# Reading the interface of a minibinder against a DUF3775 protein

The target is a DUF3775 domain-containing protein from Alphaproteobacteria.

Target sequence: MLEISPEKIAHVVIRAREYDSGVNAWAHSGHRKGHGTQTELAEFIASLNEDEQASLVAVMWIGRDTFGPEDLDEAIETAKAERSSPTEDYLMGEPQLADYLEAGMEALGISPEEVEDELQRPV

Starting binder sequence: VREAIRRFHRQLRAFDLYYFDQFIVGNPGRYGPEDYGAAFLRWAANSPDFQRRRAEYRARAERRLEAALAAQ

Structure prediction before any mutation:
């Protein structure tokens, strides 16, 4: 069973996309903080509890077609039992993290567009 | 039927790939891109703990496969 809220997954997606391409956007706006952005994403992932981190890894694996969506519980258990590096290091080492997380959410029946829109709703 | 067997093999592959990917991120820049596979295999061959955990994981996956086949 997925142990992380979709909002937290979408938060990682948004920050991962900023990490991959946000340098130009921040540089254009004059708000570029590369070290701060990478550190903030890593700290967010590191702040998740063990079950949340394992769920995040499992969603990424499902999006990468390493596990099928029917194997979610097995993917979560594997991510917990066989972890040998900090989860943030593992996930942030994946260049397509954001794409895989979105694909994994879709495979699980969660609309990444709808969840991401909620997080970015204007005031 | 075929789905249960495919899931079994996928689970075995996922175990190895998780260890391999973690090996890569734990050894940044240590090898050329094509050398990580050979380095991982050497590490695995010299890691009794990994070999034991892999065998235990396979045994659990076999039990899940057996249960799935019995339900069909």
């Amino acid at each position: 069973m997925l142990e992380i809220s979709p909002e937290k997954i979408a938060h990682v997606v948004i920050r991962a996309r900023e990490y991959d391409s946000g340098v130009n956007a921040w540089a254009h706006s004059g708000h570029r903080k590369g070290h701060g952005t990478q550190t903030e994403l890593a700290e967010f992932i590191a702040s998740l509890n063990e079950d949340e981190q394992a769920s995040l890894v499992a969603v990424m694996w499902i999006g990468r077609d390493t596990f099928g969506p029917e194997d979610l519980d097995e993917a979560i258990e594997t991510a917990k039992a066989e972890r040998s590096s900090p989860t943030e290091d593992y996930l942030m080492g994946e260049p397509q993290l954001a794409d895989y997380l979105e694909a994994g959410m879709e495979a699980l029946g969660i609309s990444p567009e709808e969840v991401e829109d909620e997080l970015q709703r204007p005031v | 039927v075929r789905e249960a067997i495919r899931r079994f093999h996928r689970q075995l592959r996922a175990f190895d790939l998780y260890y391999f990917d973690q090996f890569i991120v734990g050894n940044p820049g240590r090898y050329g891109p094509e050398d990580y596979g050979a380095a991982f295999l050497r590490w695995a061959a010299n890691s009794p703990d990994f070999q034991r955990r892999r065998a235990e994981y396979r045994a659990r996956a076999e039990r899940r496969l057996e249960a799935a086949l019995a339900a069909q």

Every structure and binding outcome described here comes from prediction, and none has been measured.

## Helix 1 and its charged partners

Problem: Binder Asp21, on helix 1, forms a salt bridge with target Arg64 and rests against target Tyr90. What does D21E do?

Solution: Predicted affinity is much higher, and this mutant becomes the incumbent. Glu21 keeps both interactions and adds a hydrogen bond to Tyr90, which binder Val25 now touches too. The extra methylene probably lets the carboxylate reach both partners at once.

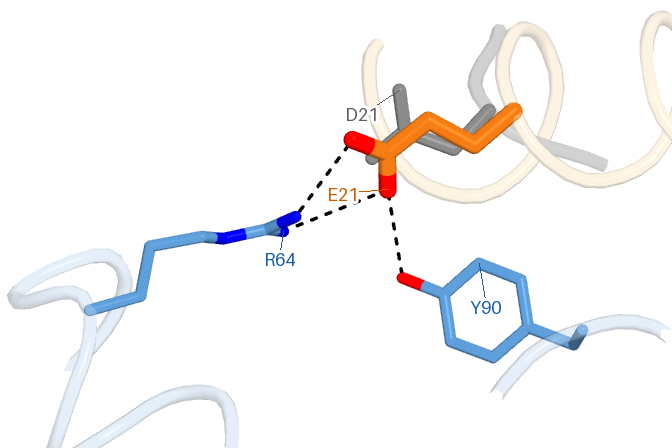
D21E beside target Arg64 and Tyr90, with the old side chain in gray, the new one in orange and target residues in blue. Only one of the repeated predictions is pictured each time, with dashes for its possible hydrogen bonds; the discussion ignores those that don't recur across predictions.

Problem: Binder Tyr19, also on helix 1, lies against target Glu82 and hydrogen-bonds to it, while Glu21 holds target Arg64 and Tyr90. How do Y19R and E21Y fare together?

Solution: The mutant is expected to be a far weaker binder. Arg19 hydrogen-bonds to target Ser84 in place of Glu82. Tyr21 touches Tyr90 and bonds to the backbone of target Asp89, but the bridge to Arg64 is gone. That loss is a plausible cause, though the pair cannot separate the substitutions.

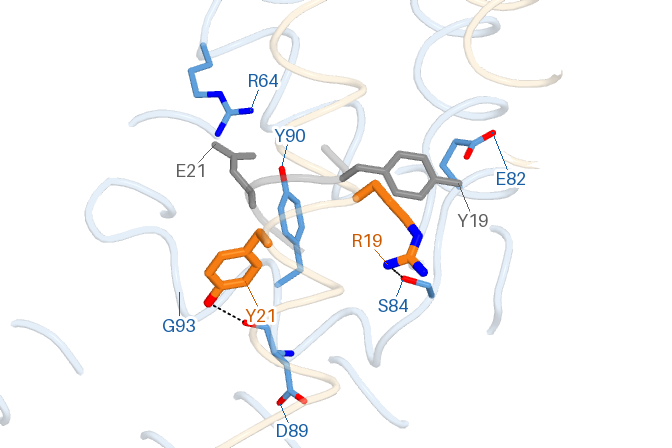
Y19R and E21Y among target Arg64, Glu82, Ser84, Asp89 and Tyr90.

Problem: Early in helix 1, binder Arg7 makes a salt bridge with target Asp71. How does R7K, which keeps the charge, compare?

Solution: Predicted affinity is lower. Lys7 still bridges to Asp71 and sits against it, while binder Tyr18 loses touch with target Thr78. Arginine's broad guanidinium group may suit this site better, but the contacts give no clear explanation.

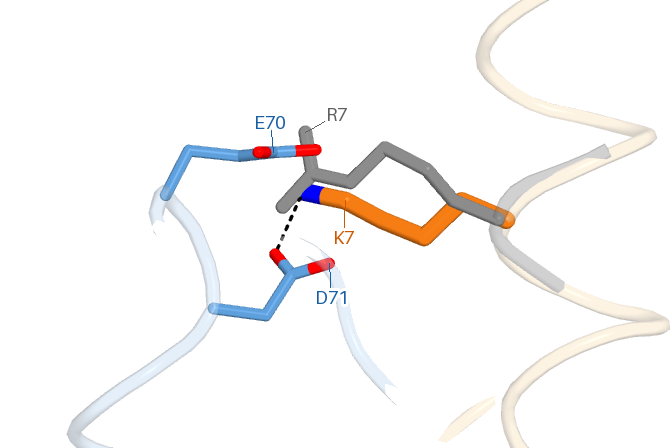
R7K near target Glu70 and Asp71.

Problem: What happens when R7V puts a short, branched hydrocarbon in place of the same arginine, the partner of target Asp71?

Solution: The substitution is predicted to be harmful. Val7 only grazes Asp71 and cannot form a salt bridge. Taken with lysine, this suggests that the site prefers arginine's particular combination of reach, shape and charge.

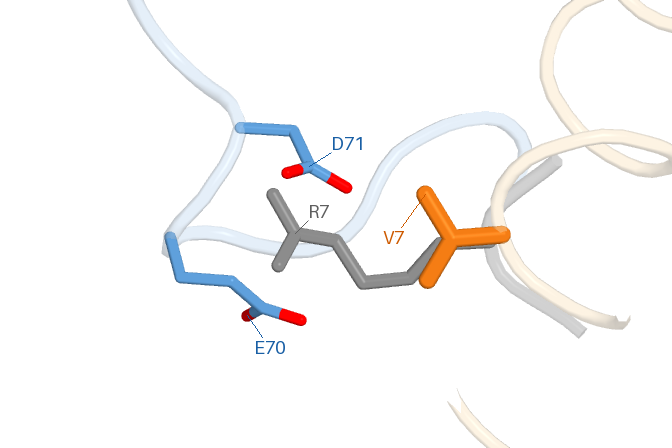
R7V with target Glu70 and Asp71.

## Around the target's serine loop and the preceding helix

Problem: Neither binder Val1, at the amino terminus, nor Gly26, late in helix 1, has a lasting contact with the target. What follows from V1P together with G26N?

Solution: This mutant is expected to be a stronger binder, and both substitutions join D21E in the incumbent. Asn26 hydrogen-bonds to the backbone of target Ser84, while Pro1 finds no steady partner. The new bond is the visible candidate, but either substitution could also help by restricting a flexible backbone.

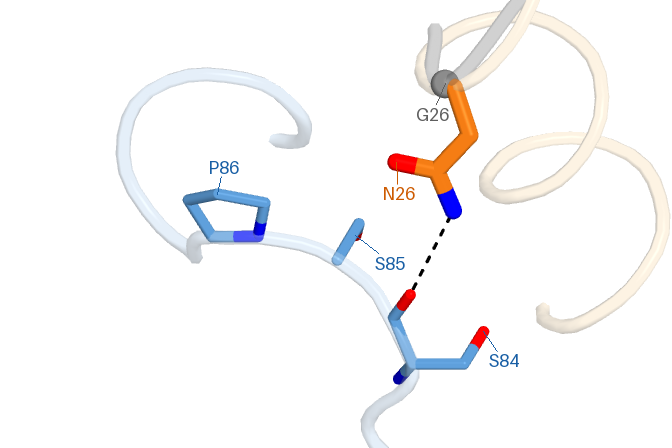
G26N beside target Ser84, Ser85 and Pro86.

Problem: On helix 3, binder Ala61 has no steady target contact, and the binder's own Arg64 lies against target Glu74 in a salt bridge. What is the effect of A61L with R64E?

Solution: The pair lowers predicted affinity. Leu61 gains no contact, and Glu64 places a negative charge near Glu74. Binder Arg60 picks up a bridge to Glu74, while binder Tyr57 stops packing against target Thr78. Repulsion between the acids is a likely cost, although a contribution from leucine cannot be excluded.

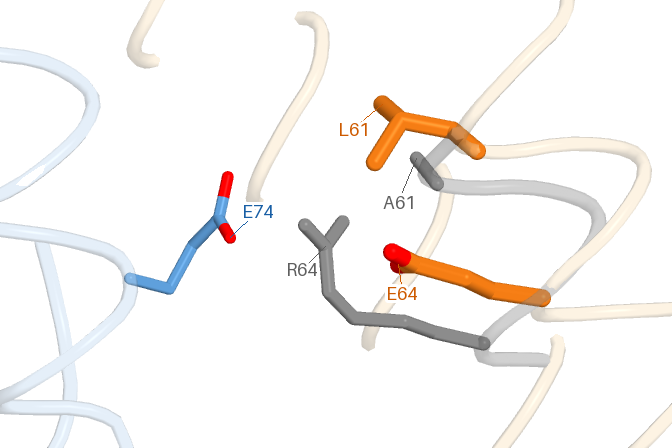
A61L and R64E with target Glu74.

Problem: Binder Tyr19 meets target Glu82 through packing and a hydrogen bond. How does the design respond to a positive charge here, through Y19K?

Solution: Predicted affinity is about the same, so the incumbent keeps tyrosine. Lys19 lies along Glu82, forms a salt bridge with it and bonds to its backbone, while binder Val25 loses contact with target Tyr90. Gains and losses may cancel, especially since charged groups must shed water to pair.

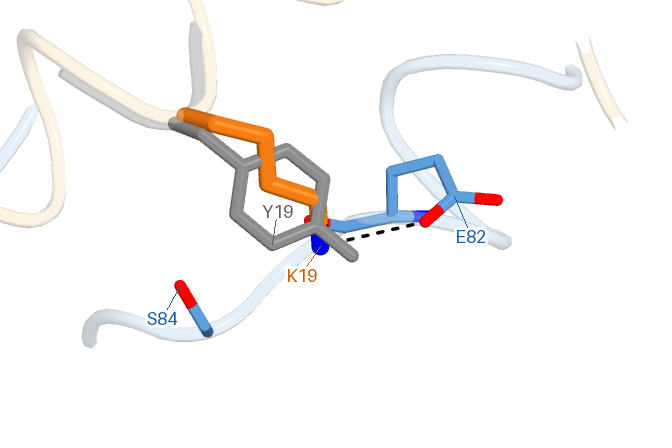
Y19K near target Glu82 and Ser84.

Problem: Binder Gln22, on helix 1, hydrogen-bonds to the backbone of target Glu82, Ser84 and Ser85 and to both serine side chains. It also touches target Arg83 and Tyr90. What does Q22S change?

Solution: The substitution is predicted to be harmless, but it brings no gain and is not kept. Ser22 still bonds to both serines, and binder Tyr19 now leans on Ser84. A small polar group appears sufficient, so a long set of contacts need not make a residue essential.

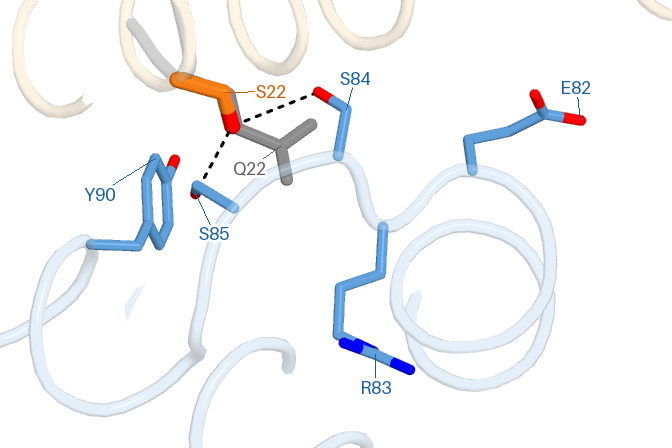
Q22S among target Glu82, Arg83, Ser84, Ser85 and Tyr90.

## A binder loop and the target's Thr66 loop

Problem: Binder Gly32 sits in a loop and has no regular partner on the target. Does G32P alter the prediction?

Solution: Expected binding is essentially unchanged, and glycine stays. Pro32 makes no steady contact either. Proline sharply limits backbone angles, but this loop seems to accommodate it.

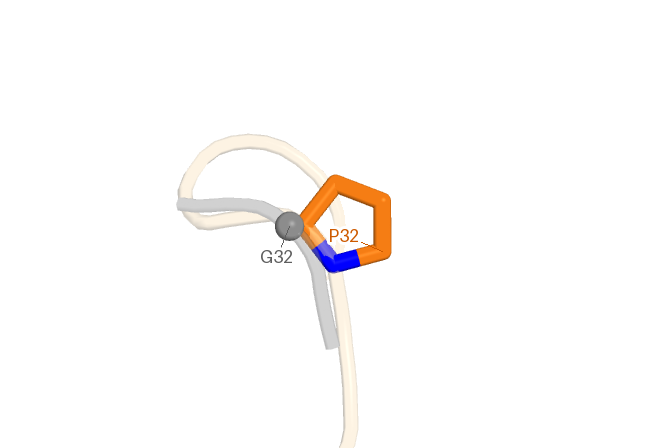
G32P, with no target residue close enough to be drawn.

Problem: In the middle of helix 1, binder Leu17 only brushes target Arg64 and Thr66. What comes of L17V?

Solution: The change is predicted to be neutral, and the incumbent stands. Val17 still skims target Arg64, and binder Arg10 gains a salt bridge with target Asp65. Leucine probably contributes little packing here, leaving little to lose.

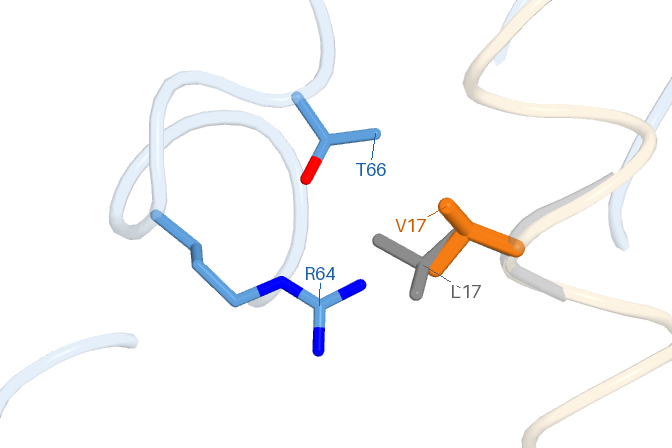
L17V beside target Arg64 and Thr66.

Problem: Binder Arg10, on helix 1, lies against Thr66 and Phe67 in a target loop. How does the hydrophobic substitution R10I fare?

Solution: Predicted affinity is much lower. Ile10 has no lasting contact with the target, and a new bridge from binder Arg7 to target Glu70 does not compensate. Arginine's long side chain is a packing surface as well as a charge carrier, and isoleucine is probably too short to reach the loop.

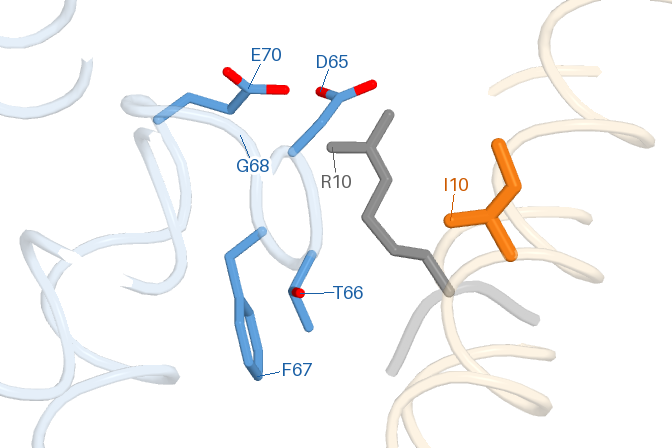
R10I with target Asp65, Thr66, Phe67, Gly68 and Glu70.

## The target helix from Glu74 to Glu82

Problem: Binder Arg64 both touches target Glu74 and pairs with its charge. What happens with the uncharged replacement R64Q?

Solution: This one is predicted to be harmless, though it is not carried forward. Gln64 hydrogen-bonds to Glu74. A neutral donor apparently serves about as well as a salt bridge at this site.

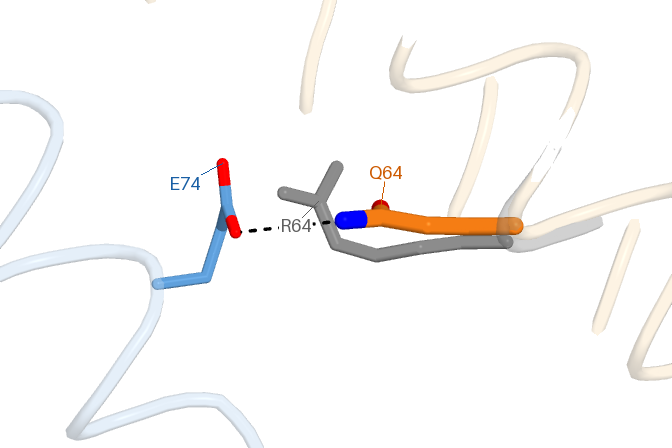
R64Q opposite target Glu74.

Problem: Binder Tyr19 bonds to target Glu82, and binder Arg64 bridges to target Glu74. What results from combining Y19R and R64E?

Solution: A weaker binder is expected. Arg19 forms a salt bridge with Glu82, while Glu64 sits near the like charge of Glu74, which binder Arg7 and Gln11 now engage. Both mutants carrying R64E fall behind whereas glutamine is tolerated, which points toward repulsion. Still, neither R64E nor Y19R is tested alone.

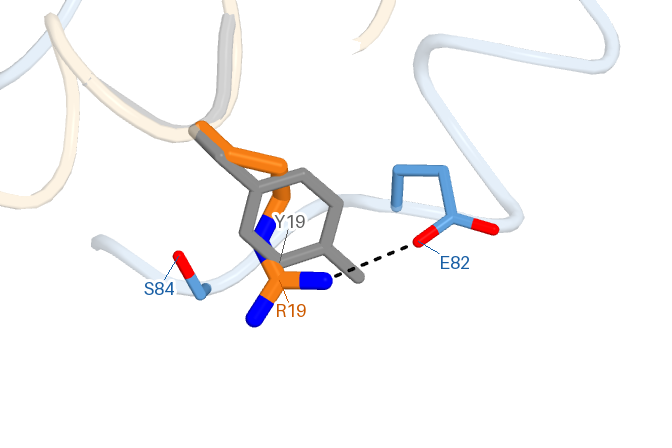
Y19R near target Glu82 and Ser84.

Problem: The ring of binder Phe15, on helix 1, rests on target Glu82. What does F15M, a flexible hydrophobic replacement, do?

Solution: It is predicted to be very harmful. Met15 nevertheless touches both Glu82 and target Thr78, and binder Tyr57 gains contact with Glu82, so the contacts do not explain the drop. The rigid ring may supply a shape, or support within the binder, that methionine lacks.

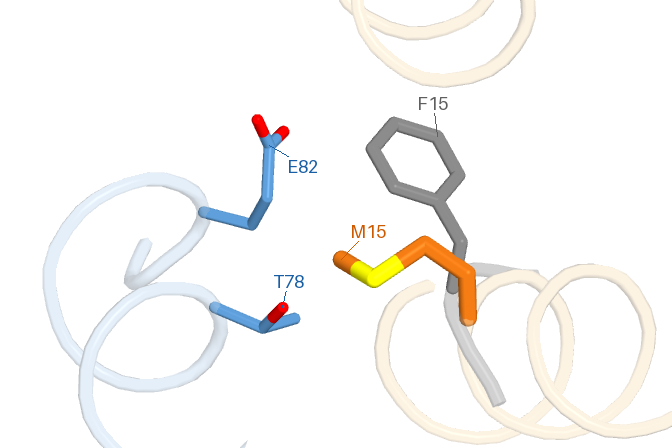
F15M beside target Thr78 and Glu82.

## Around target Tyr90, Thr78 and Phe67

Problem: Binder Glu21 bridges to target Arg64 and bonds to target Tyr90, but also lies near the negative charge of target Glu94. How does E21Q, similar in size but neutral, compare?

Solution: The mutant is expected to bind far more weakly. Gln21 keeps only its packing against Tyr90. Binder Tyr18 loses target Thr78, and binder Val25 loses Tyr90. The carboxylate's interactions appear to be worth much more than any relief from repulsion by Glu94.

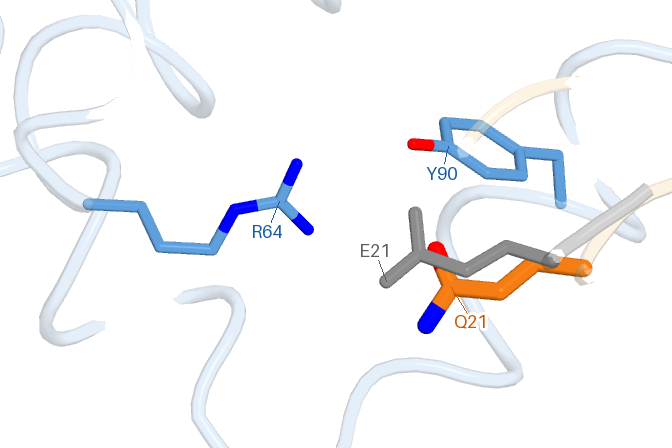
E21Q with target Arg64 and Tyr90.

Problem: From helix 3, binder Tyr57 presses against target Thr78 and hydrogen-bonds to it. What is the effect of Y57L?

Solution: Predicted affinity falls. Leu57 makes no steady target contact, and binder Arg64 no longer packs against target Glu74. Leucine lacks both the reach and the hydroxyl of tyrosine, and either could account for the loss.

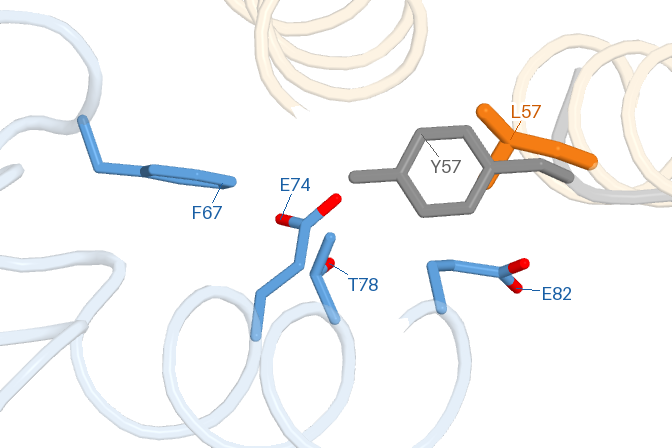
Y57L among target Phe67, Glu74, Thr78 and Glu82.

Problem: On helix 1, binder Ala14 sits against target Phe67, and Arg7 pairs with target Asp71. How do R7K and A14Y behave together?

Solution: Predicted affinity is far lower. The binder cannot be placed reliably on the target, so no new contacts can be assigned. Since R7K alone costs less, the tyrosine probably adds to the damage, perhaps by crowding a space that fits alanine's methyl group.

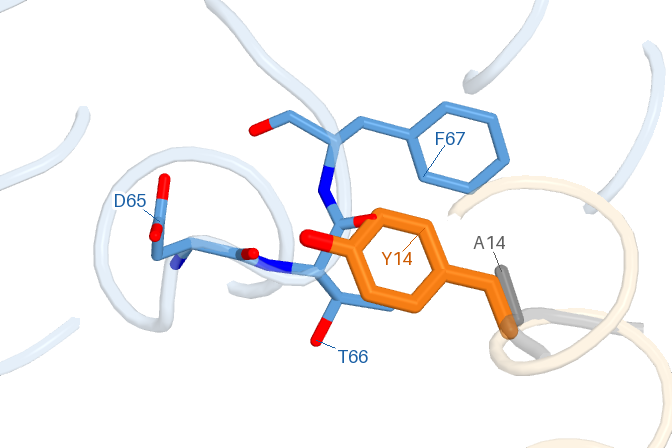
A14Y laid onto the earlier design's pose, with target Asp65, Thr66 and Phe67.

Problem: Binder Glu21 engages target Arg64 and Tyr90. What does E21D do now that the incumbent also carries Pro1 and Asn26?

Solution: Returning to aspartate is predicted to be harmful. Asp21 touches Tyr90 without bonding to it and, unlike in the starting design, makes no bridge to target Arg64. Binder Val25 loses Tyr90, and target Thr78 loses its contact with binder Tyr18 and its hydrogen bond to binder Tyr57. The shorter acid seems unable to satisfy both partners in either setting.

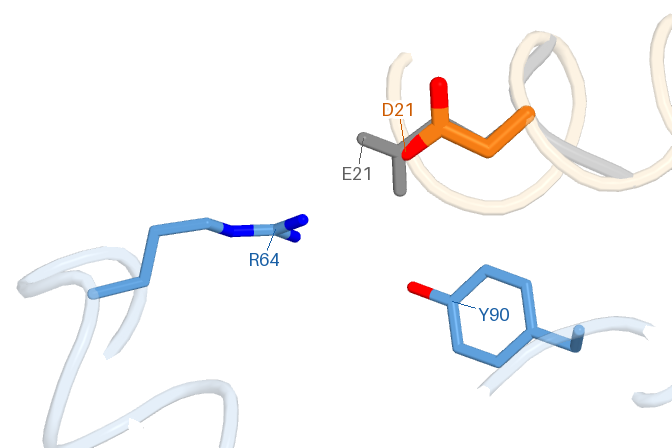
E21D near target Arg64 and Tyr90.

Problem: Besides its polar bonds to target Arg64 and Tyr90, binder Glu21 lies against the tyrosine. What happens with the nonpolar substitution E21V?

Solution: A much weaker binder is expected, and the prediction settles on no trustworthy arrangement of the complex. Valine has neither the charge nor the length of glutamate. The other variants at this position suggest that both matter.

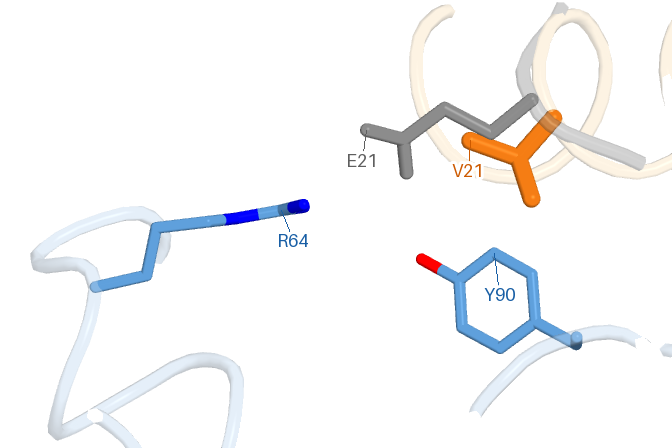
E21V laid onto the earlier design's pose, with target Arg64 and Tyr90.

## The whole interface

The best design overall carries V1P, D21E and G26N. Its predicted affinity is much higher than that of the start, and its interface is modelled with confidence.

Final binder sequence: PREAIRRFHRQLRAFDLYYFEQFIVNNPGRYGPEDYGAAFLRWAANSPDFQRRRAEYRARAERRLEAALAAQ

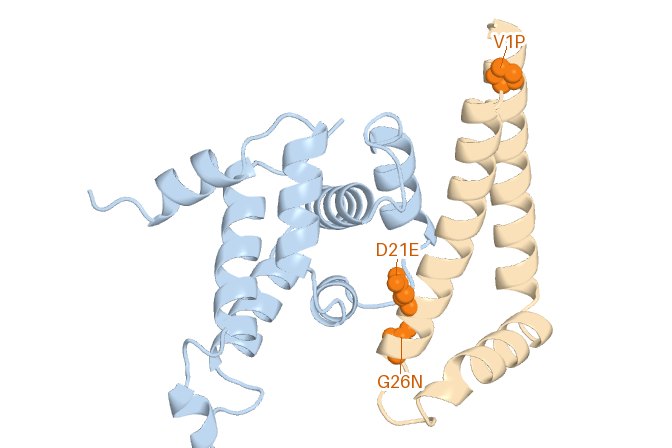
The final complex, with the target in pale blue, the binder in pale orange and the side chains that differ from the start as orange spheres.

The predictions favor a binder whose helix 1 carries most of the interface. The clearest preference is for glutamate at binder position 21, reaching target Arg64 and Tyr90. They also favor binder Arg10 against target Thr66 and Phe67, the ring of Phe15 against target Glu82, Arg7 opposite target Asp71 and, probably, a small residue at position 14. Binder Tyr18 nestles among target Trp61, Thr78, Ala79, Glu82, Arg83 and Tyr90, though no mutant tests it. Binder Asn26, which bonds to the backbone of target Ser84, is favored in combination with Pro1.

Helix 3 adds Tyr57 against target Thr78, where tyrosine is preferred to leucine, along with untested salt bridges from Arg53 and Arg60 to target Glu82. There is more freedom elsewhere in the binder: position 64 accepts glutamine, 19 lysine, 22 serine, 17 valine and 32 proline.

For the highest predicted affinity, avoid shortening or neutralizing binder Glu21, trading Arg7 or Arg10 for short hydrophobic residues, and removing the rings at positions 15 and 57. Even lysine falls short at position 7. The paired substitutions also caution against bulk at binder position 14 and against an acid facing target Glu74.